The target is a bacterial Xaa-Pro dipeptidase.

Target sequence: MVAVGTPSAAQKRDFTLVLKGTMALSMAHFPRGTLSPMLDALARAPLWQHDIDFGHGTGHGVGYFLNVHEGPQSISRAVPEPHMAMQEGMITSIEPGVYRAGQWGVRIENLVLNVASERNQFGDFLKFETLTLCPIDRRCIDLSLLTQPEIAWLNGYHAEVRARLLPLVDGAARDWLLANTETL

Starting minibinder: SVFEKKRELQEKYEGVLSNVDFFDGEDEDYATMEVLDEDGSIYEIDIYEEDGEIVVDEEELASNR

Here is the predicted structure of the unmutated complex.
Amino acid sequence: MVAVGTPSAAQKRDFTLVLKGTMALSMAHFPRGTLSPMLDALARAPLWQHDIDFGHGTGHGVGYFLNVHEGPQSISRAVPEPHMAMQEGMITSIEPGVYRAGQWGVRIENLVLNVASERNQFGDFLKFETLTLCPIDRRCIDLSLLTQPEIAWLNGYHAEVRARLLPLVDGAARDWLLANTETL
Amino acid sequence: SVFEKKRELQEKYEGVLSNVDFFDGEDEDYATMEVLDEDGSIYEIDIYEEDGEIVVDEEELASNR
Repeated sequence: MVAVGTPSAAQKRDFTLVLKGTMALSMAHFPRGTLSPMLDALARAPLWQHDIDFGHGTGHGVGYFLNVHEGPQSISRAVPEPHMAMQEGMITSIEPGVYRAGQWGVRIENLVLNVASERNQFGDFLKFETLTLCPIDRRCIDLSLLTQPEIAWLNGYHAEVRARLLPLVDGAARDWLLANTETL
Repeated sequence: SVFEKKRELQEKYEGVLSNVDFFDGEDEDYATMEVLDEDGSIYEIDIYEEDGEIVVDEEELASNR
């Protein structure tokens, strides 16, 4: 969204579809060892339902220390290779976008950590813990496009953002944080 | 580039509070971010190119006082 005022309905729609892609992958559970390119379509599916796509990968591995280059995993249209197997402890970006040449574009990027979910008869599952603690600007959201599970995820995300940042701020900064992390 | 400058500036602040990039047109020639500075104040940082130079504008959104 261009930071020049109130977003248009078309800009809110694009922002919200990208957010749905971010959330769809963020909510995924998958068997340990799933080759990371197999997860790419999960982030694109909300956009594909509207005949929208993006020309870059959905995400890539982030080094164990911040100054280390990408790990082996890529959530993209790459050919799946064994070294791309998702393992507990991997950090990956989730960064879908929409780019309309000559008009506008938007990309939302969160970092996620692979954590254990459940071991059962179907496998040893992983899920994501979101590491990024950035409030999502609700003024850019078209609520009519969000499902109840997506609203619940976003409210949980904002509650975590609020809880983690609230001890660091007072005065007007505290008011800003509270306003930008309100439930939908 | 504008986005190279954005990544450079992210290292200077206590925390980055925005995870969204907006683009005006087809090129990545504008970036914005919200950041938490060392004393807990919140700033908006706008980065763009003007006359071949990278311009960085900083505006306080909320004081920590």

The structures here are computed rather than measured, so every effect on binding is a prediction.

## Mutant 1: G25S

The binder's Gly25 sits in a loop and makes a backbone hydrogen bond with the target's Gln103. Serine here is predicted to be damaging, and the mutant cannot be placed reliably on the target. The loop may need a backbone shape that glycine adopts more easily.

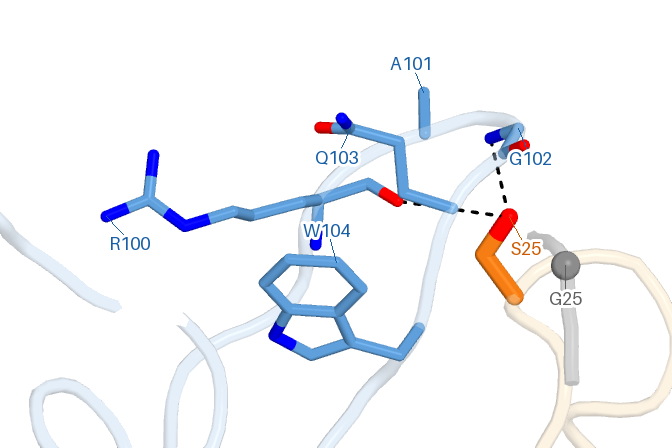
G25S near target residues Arg100 to Trp104, with the old side chain gray, the new one orange and the target blue. Only one of the repeated predictions is pictured each time, with dashes for its possible hydrogen bonds; the text follows the consensus of the predictions, so the two can differ.

## Mutant 2: F22H, F23H, A62Y

In the binder's second strand, Phe22 rests against the target's Met1, Val2, Phe15 and Val106, while Phe23 lies along Tyr99 and Gly105 to Arg107. The binder's Ala62 meets target Ala172, Ala173 and Trp176. The combination is predicted to be severely damaging, leaving the binding mode uncertain. Histidine may be too polar and tyrosine too bulky, but their effects cannot be separated.

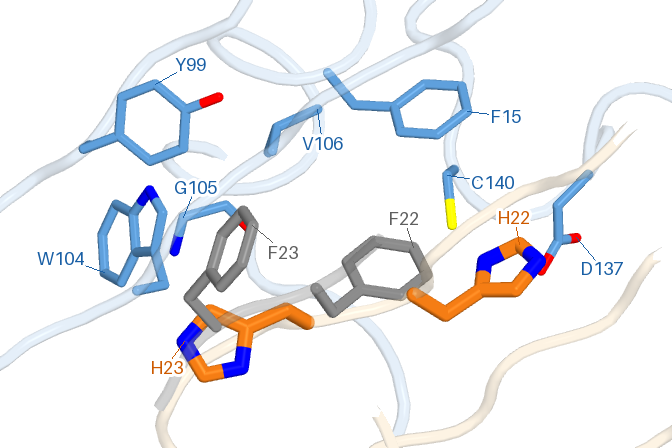
F22H and F23H near the target's Phe15, Tyr99 and Val106.

## Mutant 3: F23N, E28D, N64R

Besides Phe23, this mutant changes the binder's Glu28, which has no lasting contact, and Asn64, which touches target Val169 and Asp170. Heavy damage is predicted, and no dependable complex emerges. Losing the phenyl ring is a plausible cause, though the other substitutions may contribute.

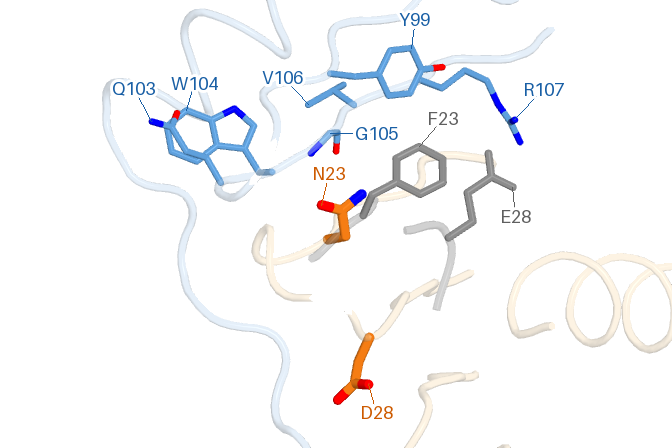
F23N and E28D, with the target's Tyr99 and Gln103 to Arg107.

## Mutant 4: E34V

Glu34, in the binder's third strand, only grazes the target's Trp176. Valine is predicted to be damaging, with the binder's position left unresolved. So faint a contact does little to explain the result.

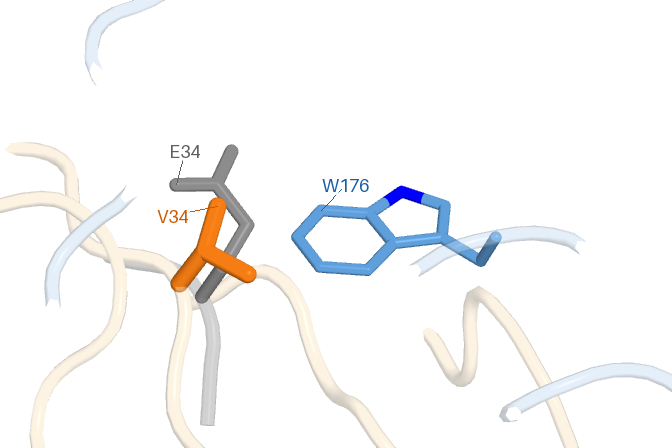
E34V beside the target's Trp176.

## Mutant 5: E26D, N64K

The binder's Glu26 brushes target Ala101 and Gly102, and its Asn64 hydrogen-bonds to the backbone of target Asp170. Together these loop substitutions are predicted to be damaging, and the docking becomes unreliable. Lysine may be too long to preserve that bond, although the shorter acid at 26 could also matter.

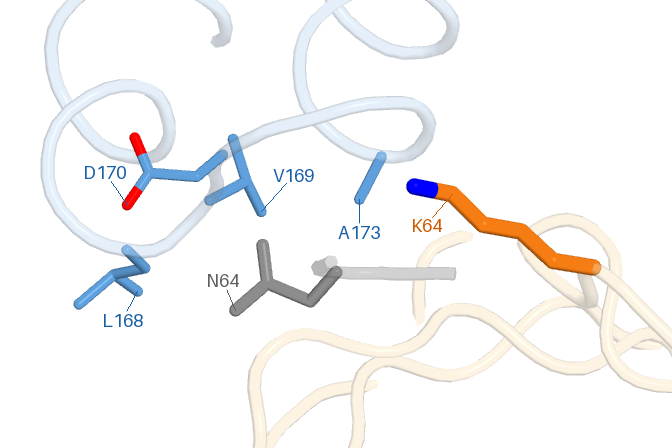
N64K laid onto the parent's pose, near the target's Val169 and Asp170.

## Mutant 6: V20W, F23D

The binder's Val20 nestles against target Phe15 and Ile108, and Phe23 covers Tyr99 and its neighboring strand. This pair is predicted to be highly damaging, with no credible placement. Tryptophan may overfill the space around valine, while aspartate puts a charge where a nonpolar ring sits in the parent.

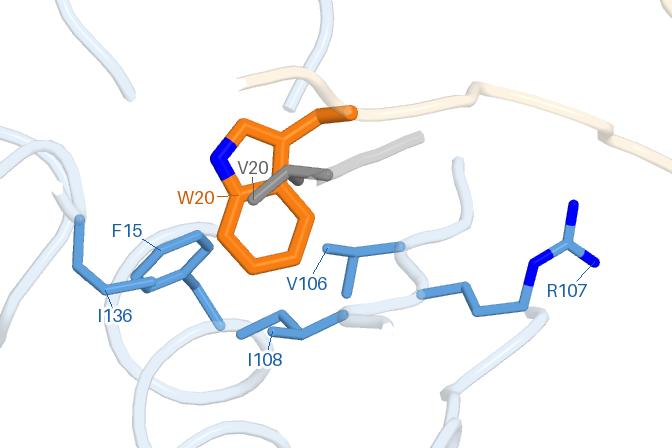
V20W laid onto the parent's pose, near the target's Phe15 and Ile108.

## Mutant 7: E14K, N19K

The binder's Glu14 makes no persistent contact. Its Asn19 pairs backbones with target Glu109, hydrogen-bonds to Asn110 and touches Cys134. Introducing both lysines is predicted to be damaging, and the arrangement of the chains is unclear. Lysine at 19 may fail to reproduce the short-range bonding of an amide.

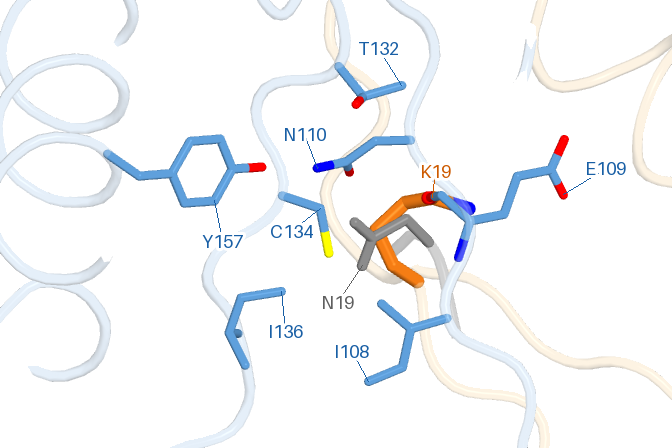
N19K near the target's Glu109, Asn110 and Cys134.

## Mutant 8: V16I, F23L, A62K

The binder's Val16 skims target Cys134, Phe23 lies against Tyr99, and Ala62 faces the helix carrying Trp176. The prediction is strongly damaging, without a trustworthy bound structure. Leucine may cover too little surface, or lysine may crowd the helix.

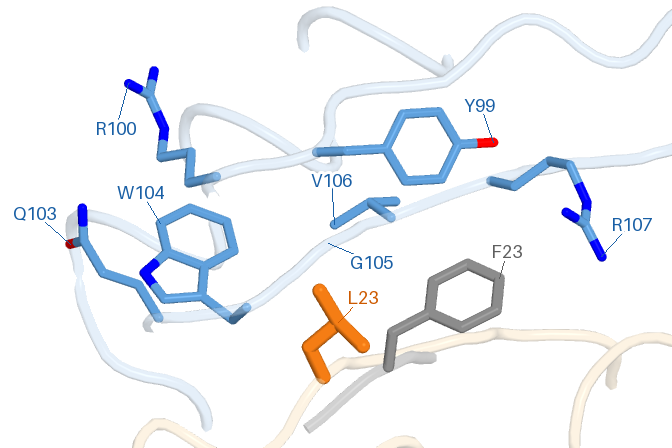
F23L among the target's Tyr99, Arg100 and Gln103 to Arg107.

## Mutant 9: F23L

Here only the binder's Phe23 changes, with its packing against target Tyr99 and Gly105 to Arg107 and its backbone bond to Gly105. Leucine alone is predicted to be severely damaging, and again no pose is convincing. Hydrophobicity is apparently insufficient: the site seems to favor a broad, flat, nonpolar ring. That would also fit the mutants carrying histidine, asparagine or aspartate here.

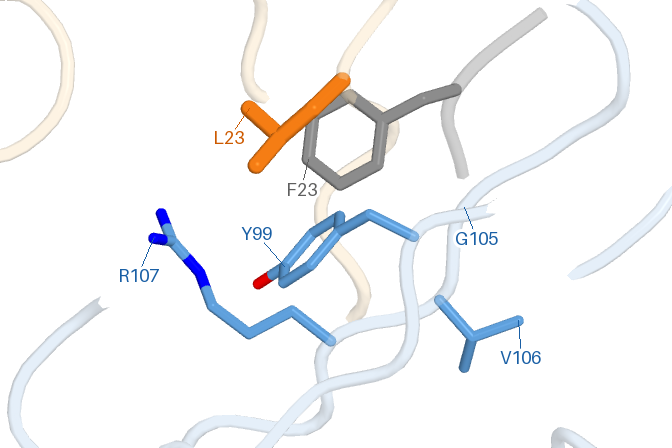
F23L beside the target's Tyr99, Gly105, Val106 and Arg107.

## Mutant 10: F22K, I42A

The binder's Phe22 occupies the nonpolar patch around target Phe15 and Val106, and Ile42, in the fourth strand, leans on Ala173 and Trp176. Replacing both is predicted to be very damaging, and the interface is no longer well defined. A charge in the first patch and lost bulk at the second are both likely costs.

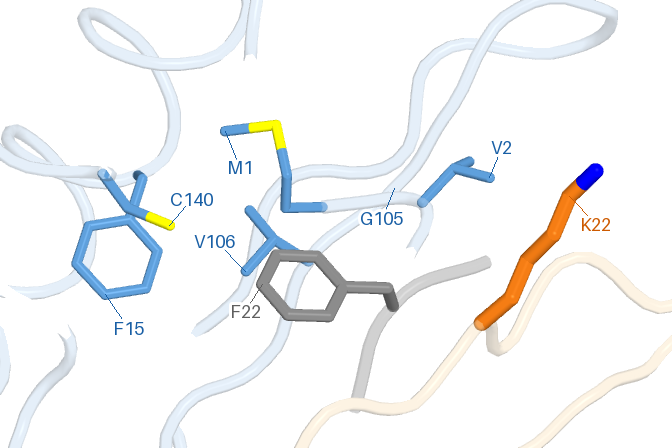
F22K laid onto the parent's pose, near the target's Met1, Val2, Phe15 and Val106.

## Mutant 11: N64S

Near the binder's C terminus, Asn64 touches target Val169 and Asp170 and bonds to the latter's backbone. Serine is predicted to be advantageous, and this mutant becomes the parent. Ser64 keeps the bond and the packing with Asp170 but leaves Val169, and binder Val20 loses touch with target Ile108. The contacts do not explain the gain, though a smaller hydrogen-bonding group may fit more comfortably.

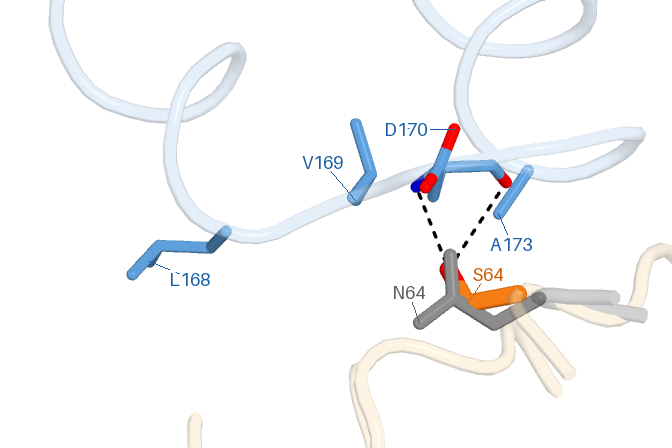
N64S near the target's Leu168, Val169, Asp170 and Ala173.

## Mutant 12: G15Q, E34K

In this parent, the binder's Gly15, in the first strand, has no steady partner, and Glu34 rests against target Met1. The pair is predicted to be strongly advantageous and is carried forward with Ser64.

Gln15 now reaches target Leu133 and Leu165, and Lys34 lies against Trp176. The binder's Asn19 adds packing and a hydrogen bond with target Glu109, and Val20 regains Ile108, although binder Arg7 loses its salt bridge to Glu109. Glutamine probably adds buried surface and suits a strand better than glycine, while lysine's long chain can lie across an aromatic ring. Neither can be credited alone.

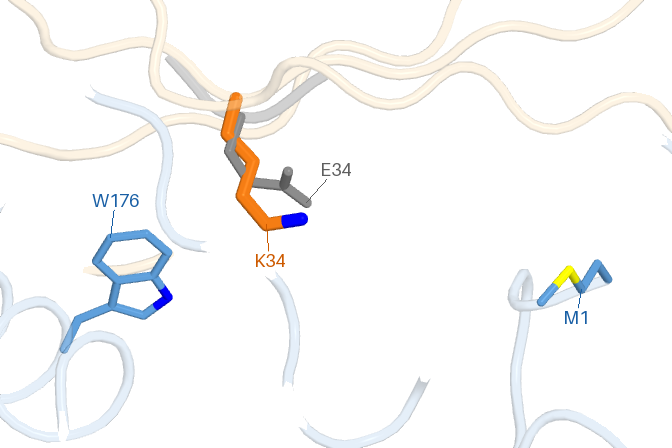
E34K with the target's Met1 and Trp176.

## Mutant 13: D29N

The binder's Asp29 is a loop residue with no regular target contact. Asparagine is predicted to be tolerated, with essentially no change, and the parent stays. Asn29 also lacks a partner, suggesting that this charge matters little.

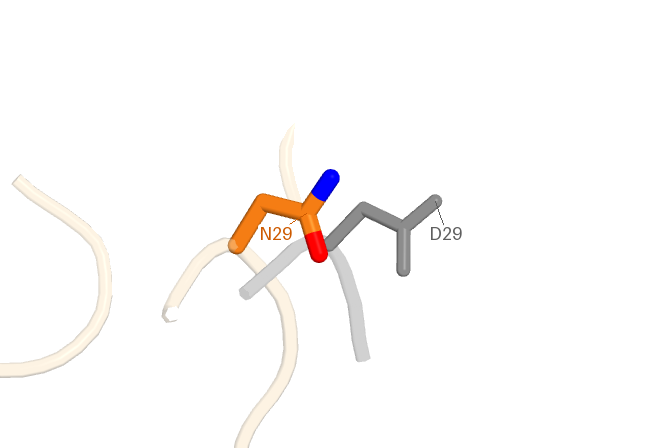
D29N, with no target residue close enough to draw.

## Mutant 14: D21E, I42N

The binder's Asp21 holds target Arg107 through backbone pairing, packing and a salt bridge, while Ile42 contacts Ala173 and Trp176. These substitutions are predicted to be severely damaging, leaving the pose in doubt. Glutamate's extra length may misalign the salt bridge, or asparagine may be too polar for the helix surface.

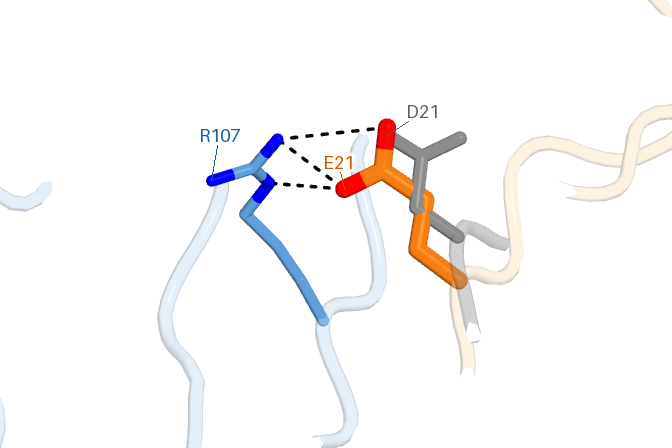
D21E beside the target's Arg107.

## Mutant 15: S64N

The binder's Ser64 touches target Asp170 and bonds to its backbone. Restoring asparagine is predicted to be damaging, so serine stays. Asn64 keeps those interactions and recovers Val169, showing that an added contact need not help. The preference for serine thus holds in a second background.

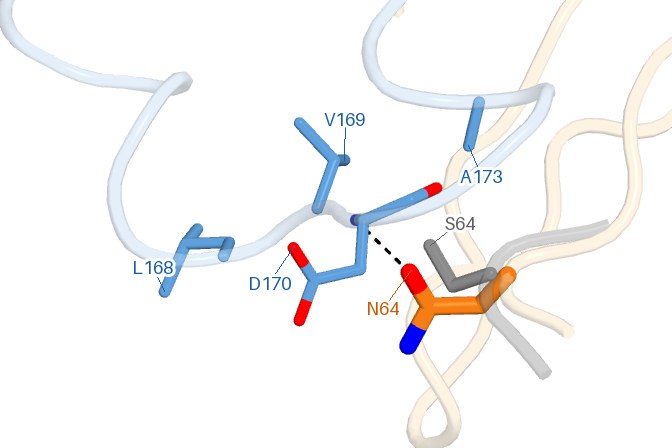
S64N near the target's Val169 and Asp170.

## Mutant 16: E11S, V20E

Glu11, in the binder's helix, touches target Asn67, and Val20 sits against Phe15 and Ile108. The mutant is predicted to be damaging. Ser11 has no stable contact, while Glu20 keeps Phe15 but trades Ile108 for a hydrogen bond to the backbone of target Asp137. Binder Gln15 and Ser64 also lose their packing on target Leu165 and Asp170, respectively. The new bond probably cannot repay a charge in a nonpolar site, though the change at 11 may share responsibility.

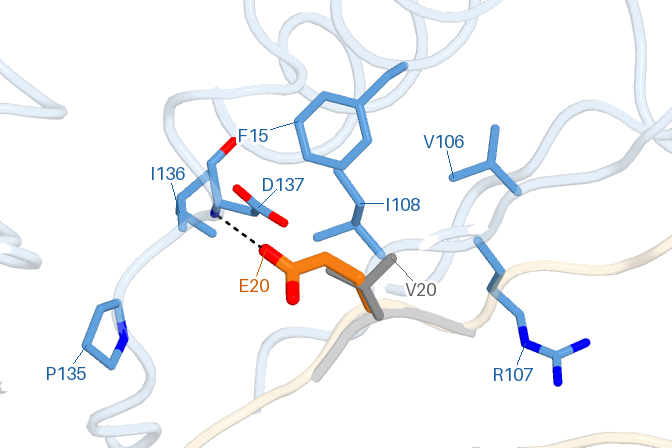
V20E near the target's Phe15, Ile108 and Asp137.

## Mutant 17: E38K, S41N, E58R

The binder's Glu38 and Glu58 make no sustained contact, and Ser41 only just reaches target Ala173. Together the substitutions are predicted to be advantageous, and all are kept. None of the new residues touches the target steadily, but binder Leu36 gains target Val169. Reducing the binder's negative charge may help indirectly, although the contacts leave the cause open.

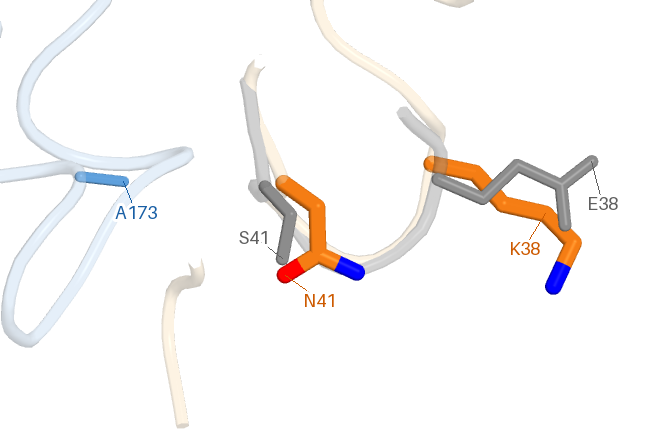
S41N and E38K, with the target's Ala173.

## What the target favors

Mutant 17 is the best design overall. It carries G15Q, E34K, E38K, S41N, E58R and N64S, is predicted to be much better than the start, and has a confidently modeled interface.

Final sequence: SVFEKKRELQEKYEQVLSNVDFFDGEDEDYATMKVLDKDGNIYEIDIYEEDGEIVVDREELASSR

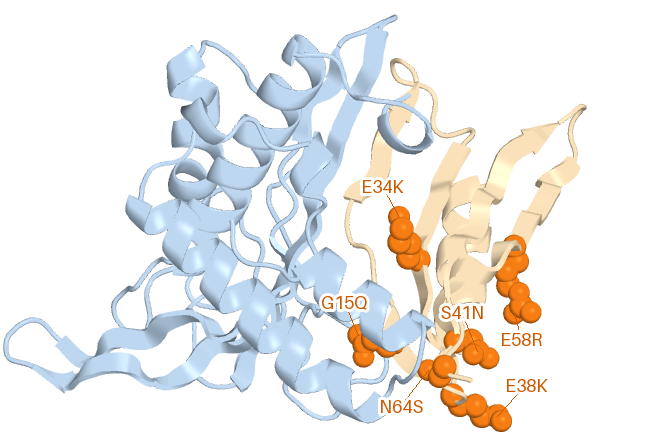
The final complex, with the target pale blue, the binder pale orange and side chains that differ from the start as orange spheres.

The predictions favor a binder whose residues 19 to 25 pair backbones with the target's stretch from Gln103 to Glu109. The clearest side-chain preferences along this segment are phenylalanine at 23 and glycine at 25. Combined substitutions also suggest keeping Asn19, a compact nonpolar Val20, Asp21 opposite target Arg107, and Phe22 in the patch around target Phe15.

A second surface, around target Leu168 to Trp176, is matched by the binder's nonpolar Leu17, Leu36 and Ile42, a small Ala62, the backbone of Ser63, and a short polar Ser64. Gln15 and Lys34 are favored as a pair, and Lys38, Asn41 and Arg58 as a group.

The predictions argue against replacing Phe23, even with leucine, and against valine at 34. More tentatively, they disfavor polar or charged groups at 20, 22 and 42, and bulky side chains at 20, 62 and 64.